# Fitting a nanobody to a helical patch on a DUF4376 protein

The target is a DUF4376 domain-containing protein from an unclassified Idiomarina, possibly just one domain of it. The site centers on helical residues between D82 and E96, bordered by R97–D99, A109–P112 and D15.

Target sequence: MFTYIYQGNTYTNTDIAYMRNLGMDDEAIEAVHSQKEYELERANAGVRDECEKRITKHWSPIGQINAALGIYSAAEAQDCIDCINAHRSACNLLLERSDLLDVNYTDDAHWPSV

Starting nanobody: QVQLQESGGGLVQAGGSLRLSCVASGRIDDNNNMVWFRQAPGKERKFVAAIAYTLIVYAESVKGRFTISRDNAKNTVHLQMNSLKPEDTAVYYCHSYDVDTEEKYWGKGTQVTVSS

Structure prediction before any mutation:
Amino acid sequence: MFTYIYQGNTYTNTDIAYMRNLGMDDEAIEAVHSQKEYELERANAGVRDECEKRITKHWSPIGQINAALGIYSAAEAQDCIDCINAHRSACNLLLERSDLLDVNYTDDAHWPSV
Amino acid sequence: QVQLQESGGGLVQAGGSLRLSCVASGRIDDNNNMVWFRQAPGKERKFVAAIAYTLIVYAESVKGRFTISRDNAKNTVHLQMNSLKPEDTAVYYCHSYDVDTEEKYWGKGTQVTVSS
Repeated sequence: MFTYIYQGNTYTNTDIAYMRNLGMDDEAIEAVHSQKEYELERANAGVRDECEKRITKHWSPIGQINAALGIYSAAEAQDCIDCINAHRSACNLLLERSDLLDVNYTDDAHWPSV
Repeated sequence: QVQLQESGGGLVQAGGSLRLSCVASGRIDDNNNMVWFRQAPGKERKFVAAIAYTLIVYAESVKGRFTISRDNAKNTVHLQMNSLKPEDTAVYYCHSYDVDTEEKYWGKGTQVTVSS
């Protein structure tokens, strides 16, 4: 959850009107929004890392290359493709959420069971 | 190119139900993430529900009240909204992401208004 401190109090609401009603000037509001965007960027990186971790748990990087090169059976190659695509779909879903900072993206509920 | 058209919005009293539909003009299949977002006036667009392959995900605020489903034969995604609350009032957008091409599509939105 994203939080900021203003005059010794902790807040979560980043709507411009709300923050102006607290007495924040434009510079303070911009600083809060910039920090939130930075934290979202880091969360996006974390989501991508989680996706890669989950894929490689089942298919090593070398295994993924071998599947693409046709070294495995057609069924095994398709299993690899399905795993990668399902995880990339889940990853993209998380990356499109504006509320990502309120989400525990490491929870299995956000990822395919394989 | 895929075009998305939402329908089924309207005015309903709190506790009521609505069923939204999103019809795609082009082919959609399991390679398309199908997502509902909503946006209240002056607020950021927020995630509601999605289907990504066999994975179905809901925002915490709608779990147990909303159900997303897909009808591939009709190129349609539905959002069944039950036990509606005034805080569900928003424009609801259908969104599609093609995992192969990485192309994104948005509908024009449908207004849902829940009166107290």

Numbering runs sequentially along each chain rather than by an antibody scheme, and all mutations are in the binder. Every structure and binding outcome here is computed, not measured.

## CDR2 and the central helix

Problem: What does A59L do in CDR2?

Solution: It ranks better and becomes the running best. Alanine only grazes target R97, while the longer leucine also brushes D99. A salt bridge appears between binder E44 and target K36, so the benefit may be partly indirect.

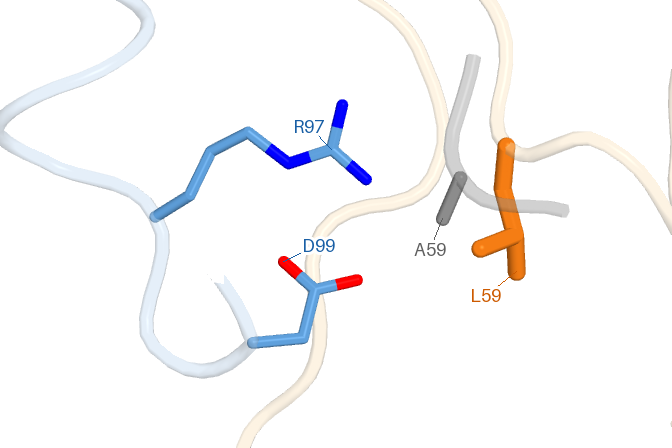
A59L near target R97 and D99, with the old side chain gray, the new one orange and target residues blue. Only one of the repeated predictions is pictured each time, with dashes for its possible hydrogen bonds; a bond that most other predictions lack is treated as absent in the text.

Problem: How does V57I/H95F, spanning CDR2 and CDR3, fare?

Solution: Computed binding goes down sharply, and no reliable pose emerges. Binder V57 rests on target L93, and binder H95 hydrogen-bonds to target E96. Phenylalanine cannot make that bond, though either mutation could be responsible.

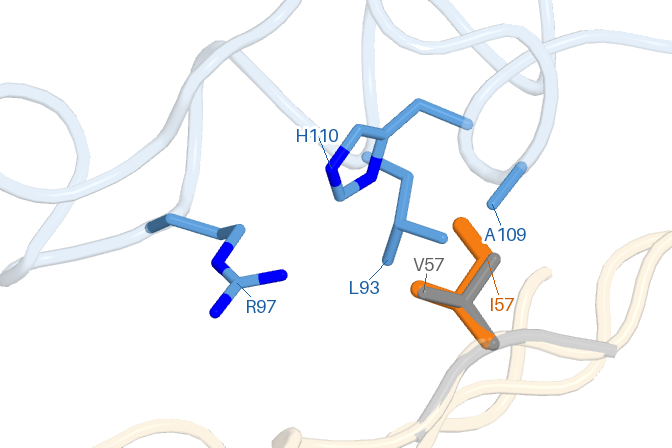
V57I overlaid on the earlier pose, near target L93, R97, A109 and H110.

Problem: What follows from L55K in CDR2?

Solution: Predicted affinity decreases greatly, leaving the pose uncertain. Leucine lies against target H110 and W111, whose rings probably suit a nonpolar neighbor better than a charged one.

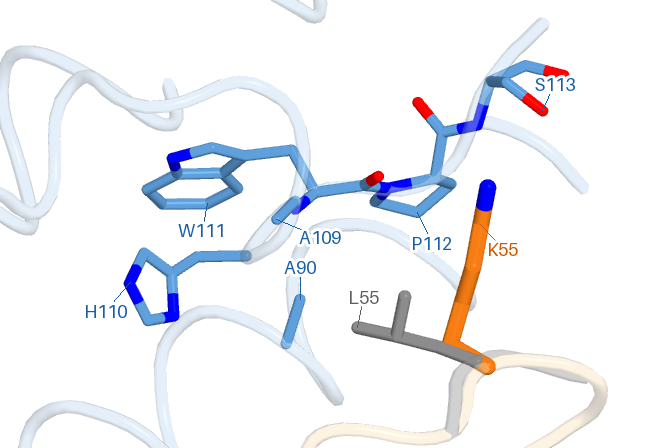
L55K overlaid on the earlier pose, near target A90 and H110–P112.

Problem: And L59K?

Solution: The calculation strongly disfavors it and cannot place the binder confidently. Leucine's light contacts with target R97 and D99 hardly explain this, though lysine might be repelled by the arginine.

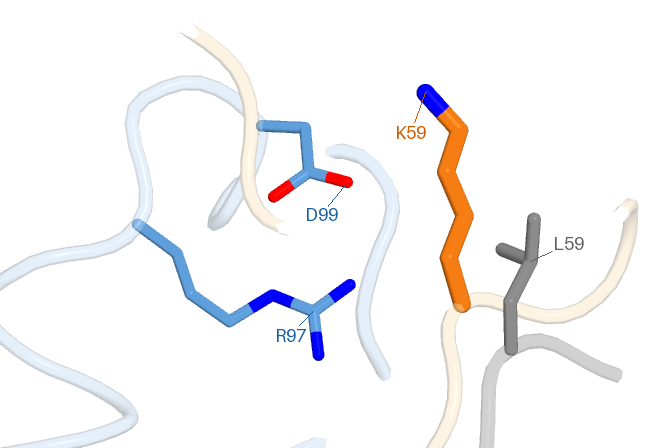
L59K beside target R97 and D99.

Problem: What about an aromatic ring, with L55F?

Solution: It ranks worse. Phenylalanine contacts target A90 and P112 in place of H110 and W111, suggesting that shape matters alongside hydrophobicity. A new hydrogen bond from binder Y53 to target D82 does not compensate.

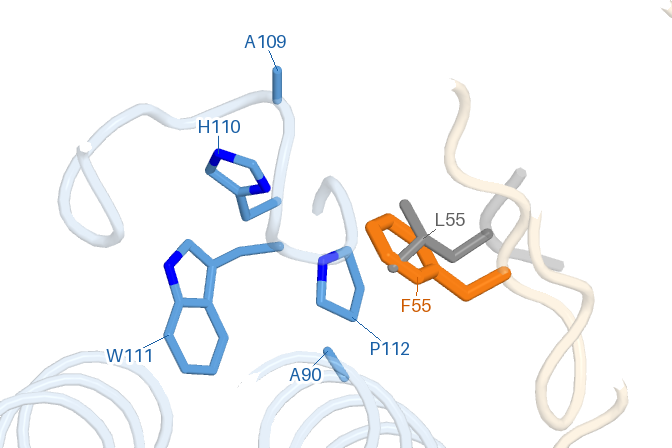
L55F among target A90, H110, W111 and P112.

Problem: How does A50W/H95Y, in CDR2 and CDR3, compare?

Solution: The pair is predicted to be highly deleterious, with no dependable pose. Binder A50 sits against target L93, where tryptophan may be too bulky, and tyrosine may disrupt the bond to target E96. Their effects cannot be separated here.

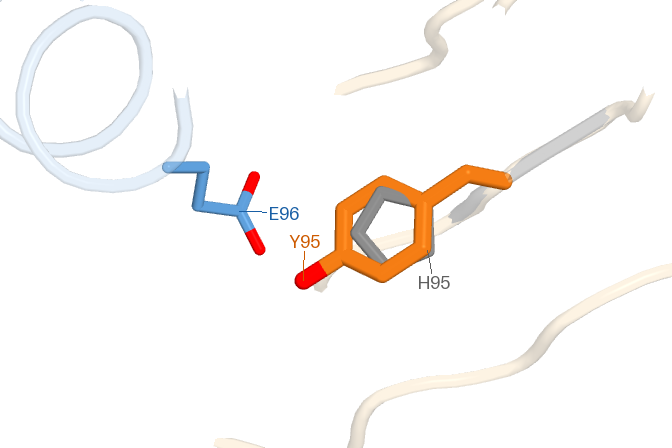
H95Y overlaid on the earlier pose, beside target E96.

## The loops around target A86, S89 and N92

Problem: What does N33R do in CDR1?

Solution: It ranks far worse, and its placement is unresolved. Asparagine hydrogen-bonds to both the backbone and side chain of target S89, a close fit that arginine is probably too long to reproduce.

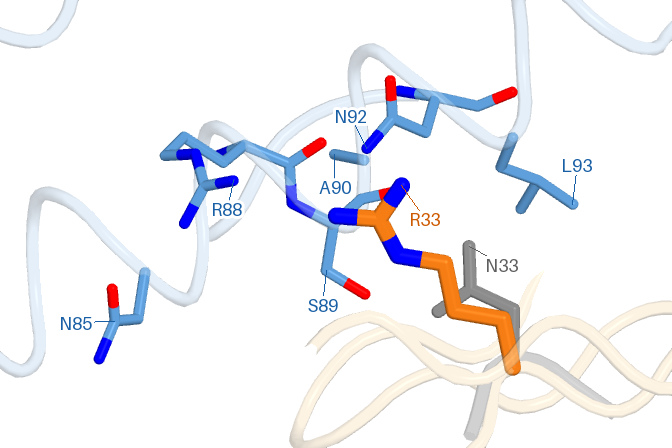
N33R overlaid on the earlier pose, near target R88, S89 and N92.

Problem: What comes of Y53F/D100S, in CDR2 and CDR3?

Solution: Computed binding goes down. Either ring at binder position 53 meets target A86, and position 100 makes no lasting contact. Despite new hydrogen bonds elsewhere, the binder loses its salt bridge to target K36 and some packing on S89 and W111.

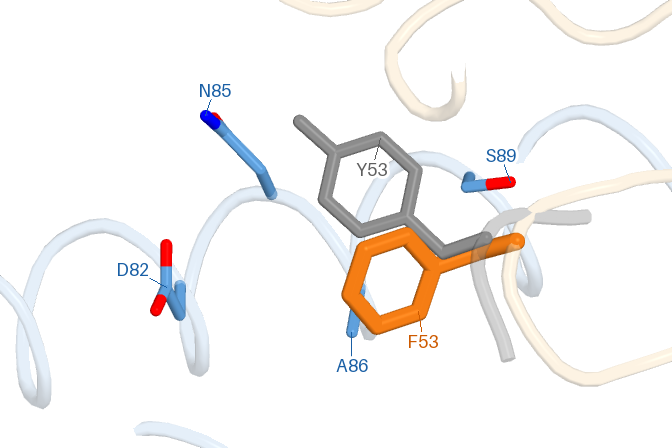
Y53F near target D82, N85, A86 and S89.

Problem: Does Y97F matter in CDR3?

Solution: It is predicted to be neutral, so the running best stays. The ring still leans on target N92 but leaves E96, suggesting that this hydroxyl adds little.

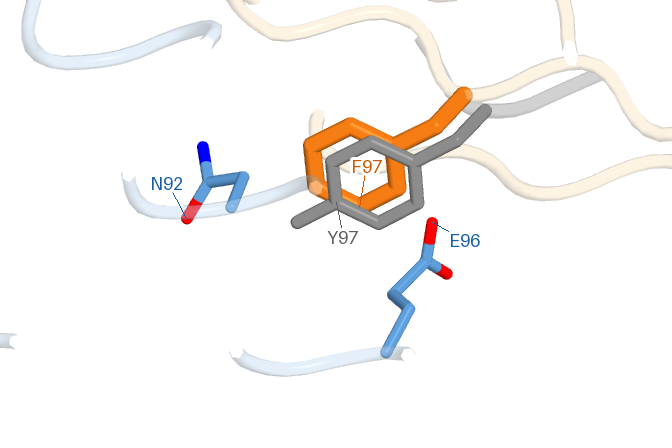
Y97F beside target N92 and E96.

Problem: What happens with Y53F/L59A?

Solution: Predicted affinity decreases steeply, with no trustworthy pose. This candidate is simply the starting nanobody plus Y53F, which hints that this tyrosine's hydroxyl matters. It can bond to target D82 in some models, though the precise cause is unclear.

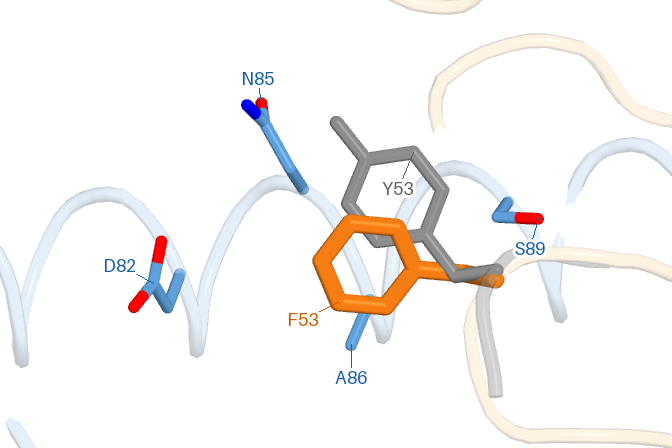
Y53F with target D82, N85, A86 and S89.

Problem: How does T54S/D100S, in CDR2 and CDR3, fare?

Solution: The calculation favors it, and both serines join A59L in the running best. Neither position steadily touches the target before or after, so direct contacts do not explain the gain. The loops may settle differently: binder Y53 now packs against target S89, while binder A52 and V57 loosen from target S89 and L93, respectively.

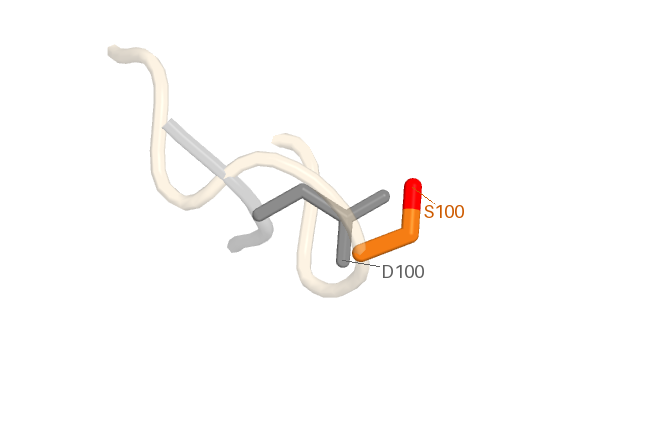
D100S, with no target residue close enough to draw.

Problem: What does Y97S do?

Solution: It ranks worse. Serine gains a hydrogen bond to target E96 but gives up tyrosine's contact with N92, probably because it is too short to reach both.

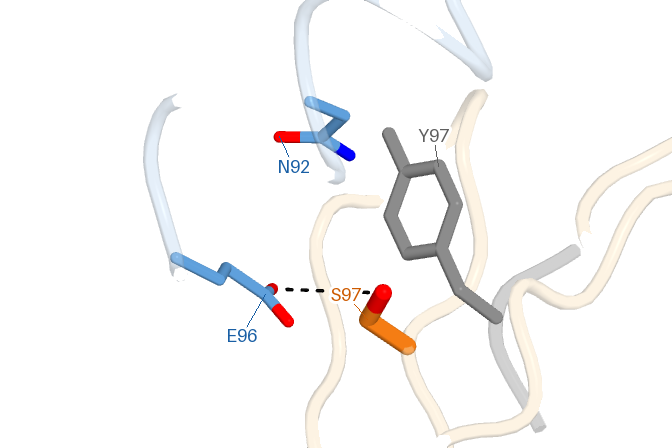
Y97S near target N92 and E96.

Problem: What about Y53F/E102T, in CDR2 and CDR3?

Solution: Computed binding goes down dramatically, and the pose is doubtful. Binder Y53 covers target N85, A86 and S89, whereas binder E102 has no stable contact. Suspicion again falls on Y53F, but E102T may contribute.

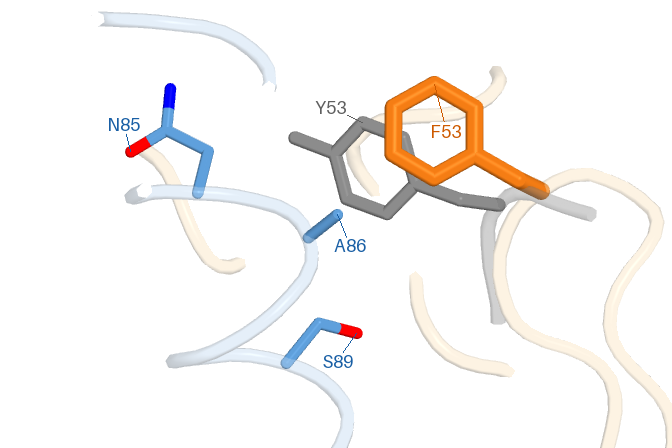
Y53F overlaid on the earlier pose, near target N85, A86 and S89.

Problem: How does A50S/Y97L compare?

Solution: It is disfavored by the calculation. Serine still meets target L93 and leucine still meets N92, so the contacts reveal little. A hydroxyl against nonpolar L93 could be costly, as could losing the ring.

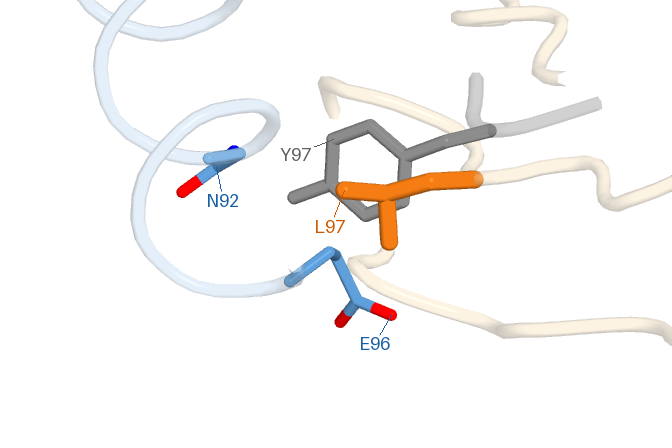
Y97L beside target N92 and E96.

Problem: What is the effect of A52N in CDR2?

Solution: Predicted affinity decreases greatly. Alanine only skims target S89 and L93, and asparagine adds a hydrogen bond to S89. However, binder Y53 loses target N85 and S89, and binder R45 loses its backbone bond to target S98. The larger side chain may displace its neighbors.

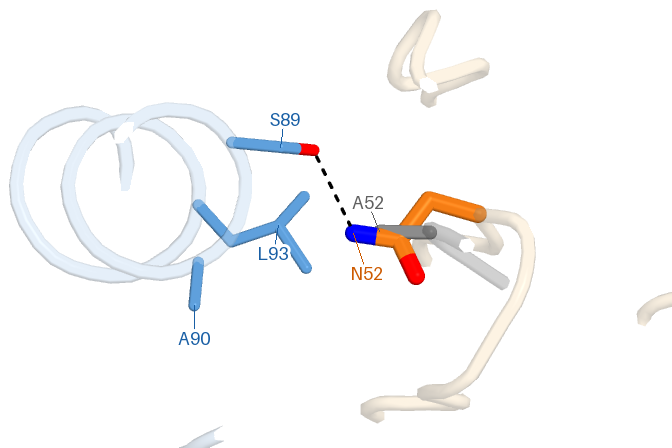
A52N near target S89, A90 and L93.

Problem: And Y53R?

Solution: It is predicted to be severely deleterious, with no convincing pose. Arginine could in principle pair with target D82, but it probably cannot replace the flat ring lying over N85, A86 and S89.

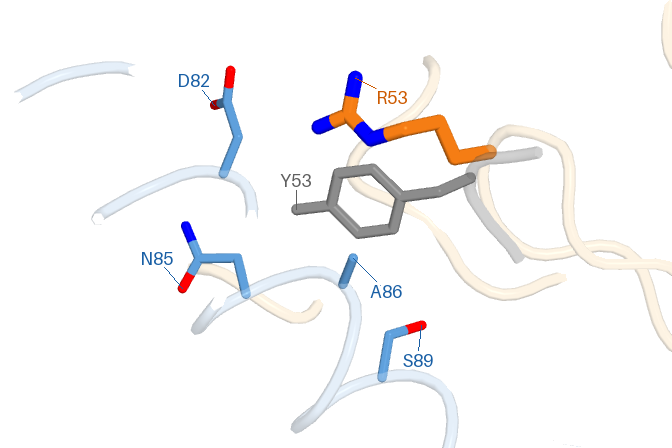
Y53R overlaid on the earlier pose, near target D82, N85, A86 and S89.

## The flanking loops and target E96

Problem: What does L55V/L59Y do to CDR2?

Solution: The candidate ranks worse. Valine keeps target H110 and W111 but trades A90 for P112, while tyrosine presses on target D99, which leucine only brushes. Neither mutation can be singled out, and firmer contact with D99 does not rescue the pair.

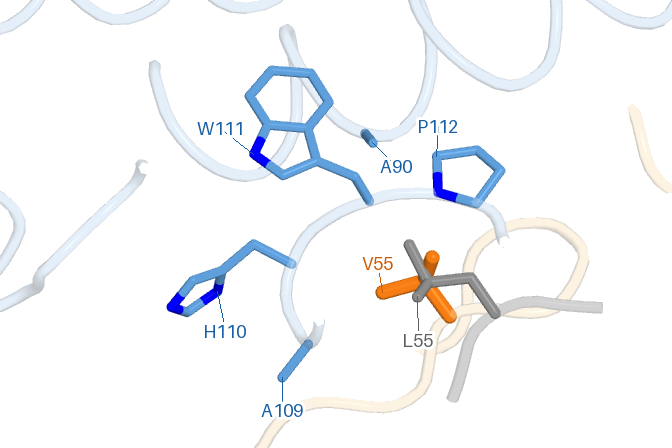
L55V among target A90, H110, W111 and P112.

Problem: How does H95Y fare alone?

Solution: Computed binding goes down sharply, without a credible pose. Histidine both packs against and hydrogen-bonds to target E96, and tyrosine's longer reach probably spoils that geometry. This may also help explain the earlier A50W/H95Y result.

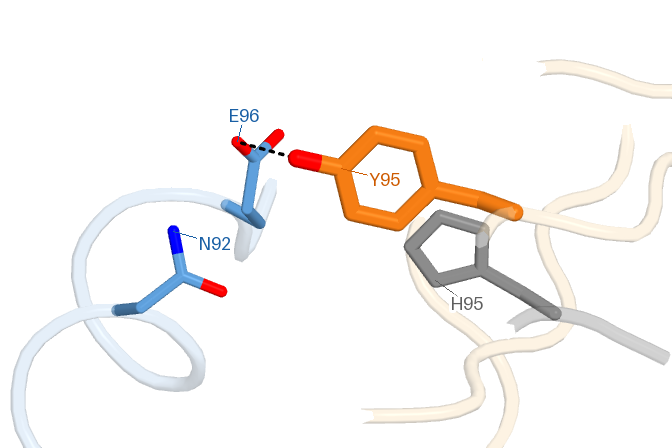
H95Y beside target N92 and E96.

Problem: What follows from D30S/Y97N, in CDR1 and CDR3?

Solution: Predicted affinity increases, making this the running best. Where tyrosine packs on target N92, asparagine hydrogen-bonds to both N92 and E96, a bridge that serine at this position does not make. Binder position 30 goes from no steady contact to grazing target S89. Binder N33 swaps one bond to target S89 for one to N92, and binder Y53 bonds to target D82. The two mutations share the credit.

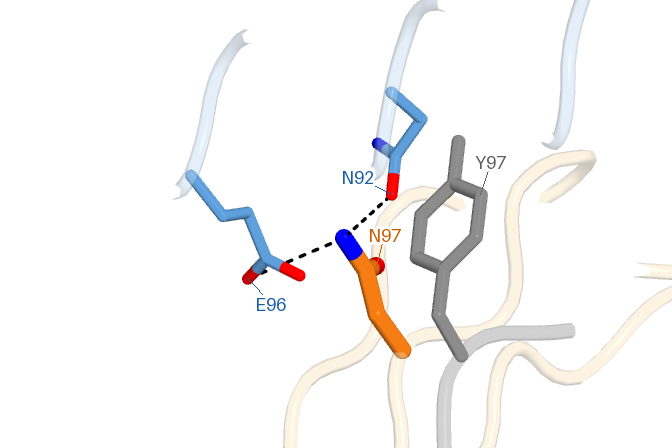
Y97N with target N92 and E96.

## The whole interface

The overall best carries D30S/T54S/A59L/Y97N/D100S. It ranks far better than the start, and its predicted interface is confident.

Final nanobody: QVQLQESGGGLVQAGGSLRLSCVASGRIDSNNNMVWFRQAPGKERKFVAAIAYSLIVYLESVKGRFTISRDNAKNTVHLQMNSLKPEDTAVYYCHSNDVSTEEKYWGKGTQVTVSS

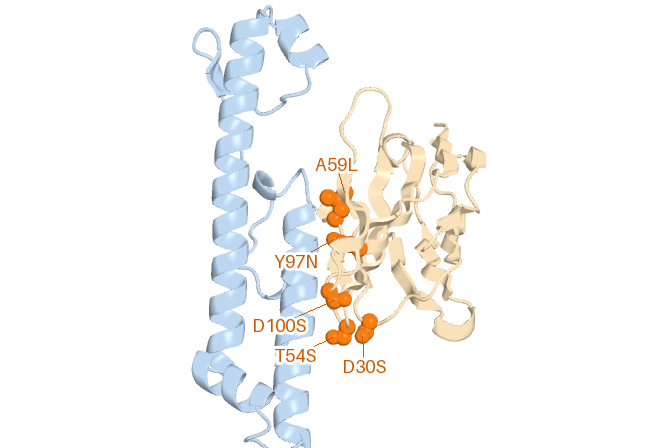
The final complex, with the target pale blue, the binder pale orange and the mutated side chains as orange spheres.

The predictions favor a nonpolar center ringed by well-fitted polar contacts. Binder V35, F47, A50 and V57 surround target L93, and binder L55 meets target H110 and W111. Binder H95, N97 and K104 converge on target E96, while binder N33 bonds to target S89 and N92 and binder V99 packs alongside. Binder Y53 covers target N85 and A86, its hydroxyl reaching D82. In the framework, K43 pairs with target D15 and the R45 backbone bonds to target S98.

For this target, the calculations favor a binder with compact polar side chains at 33 and 95, alanine at 52, tyrosine at 53 and leucine at 55 and 59. Asparagine at 97 and serines at 30, 54 and 100 are supported only in combination. The predictions argue against long positive side chains at 33, 53, 55 and 59, larger rings at 95, and extra hydrogen bonds that come at the cost of neighboring packing.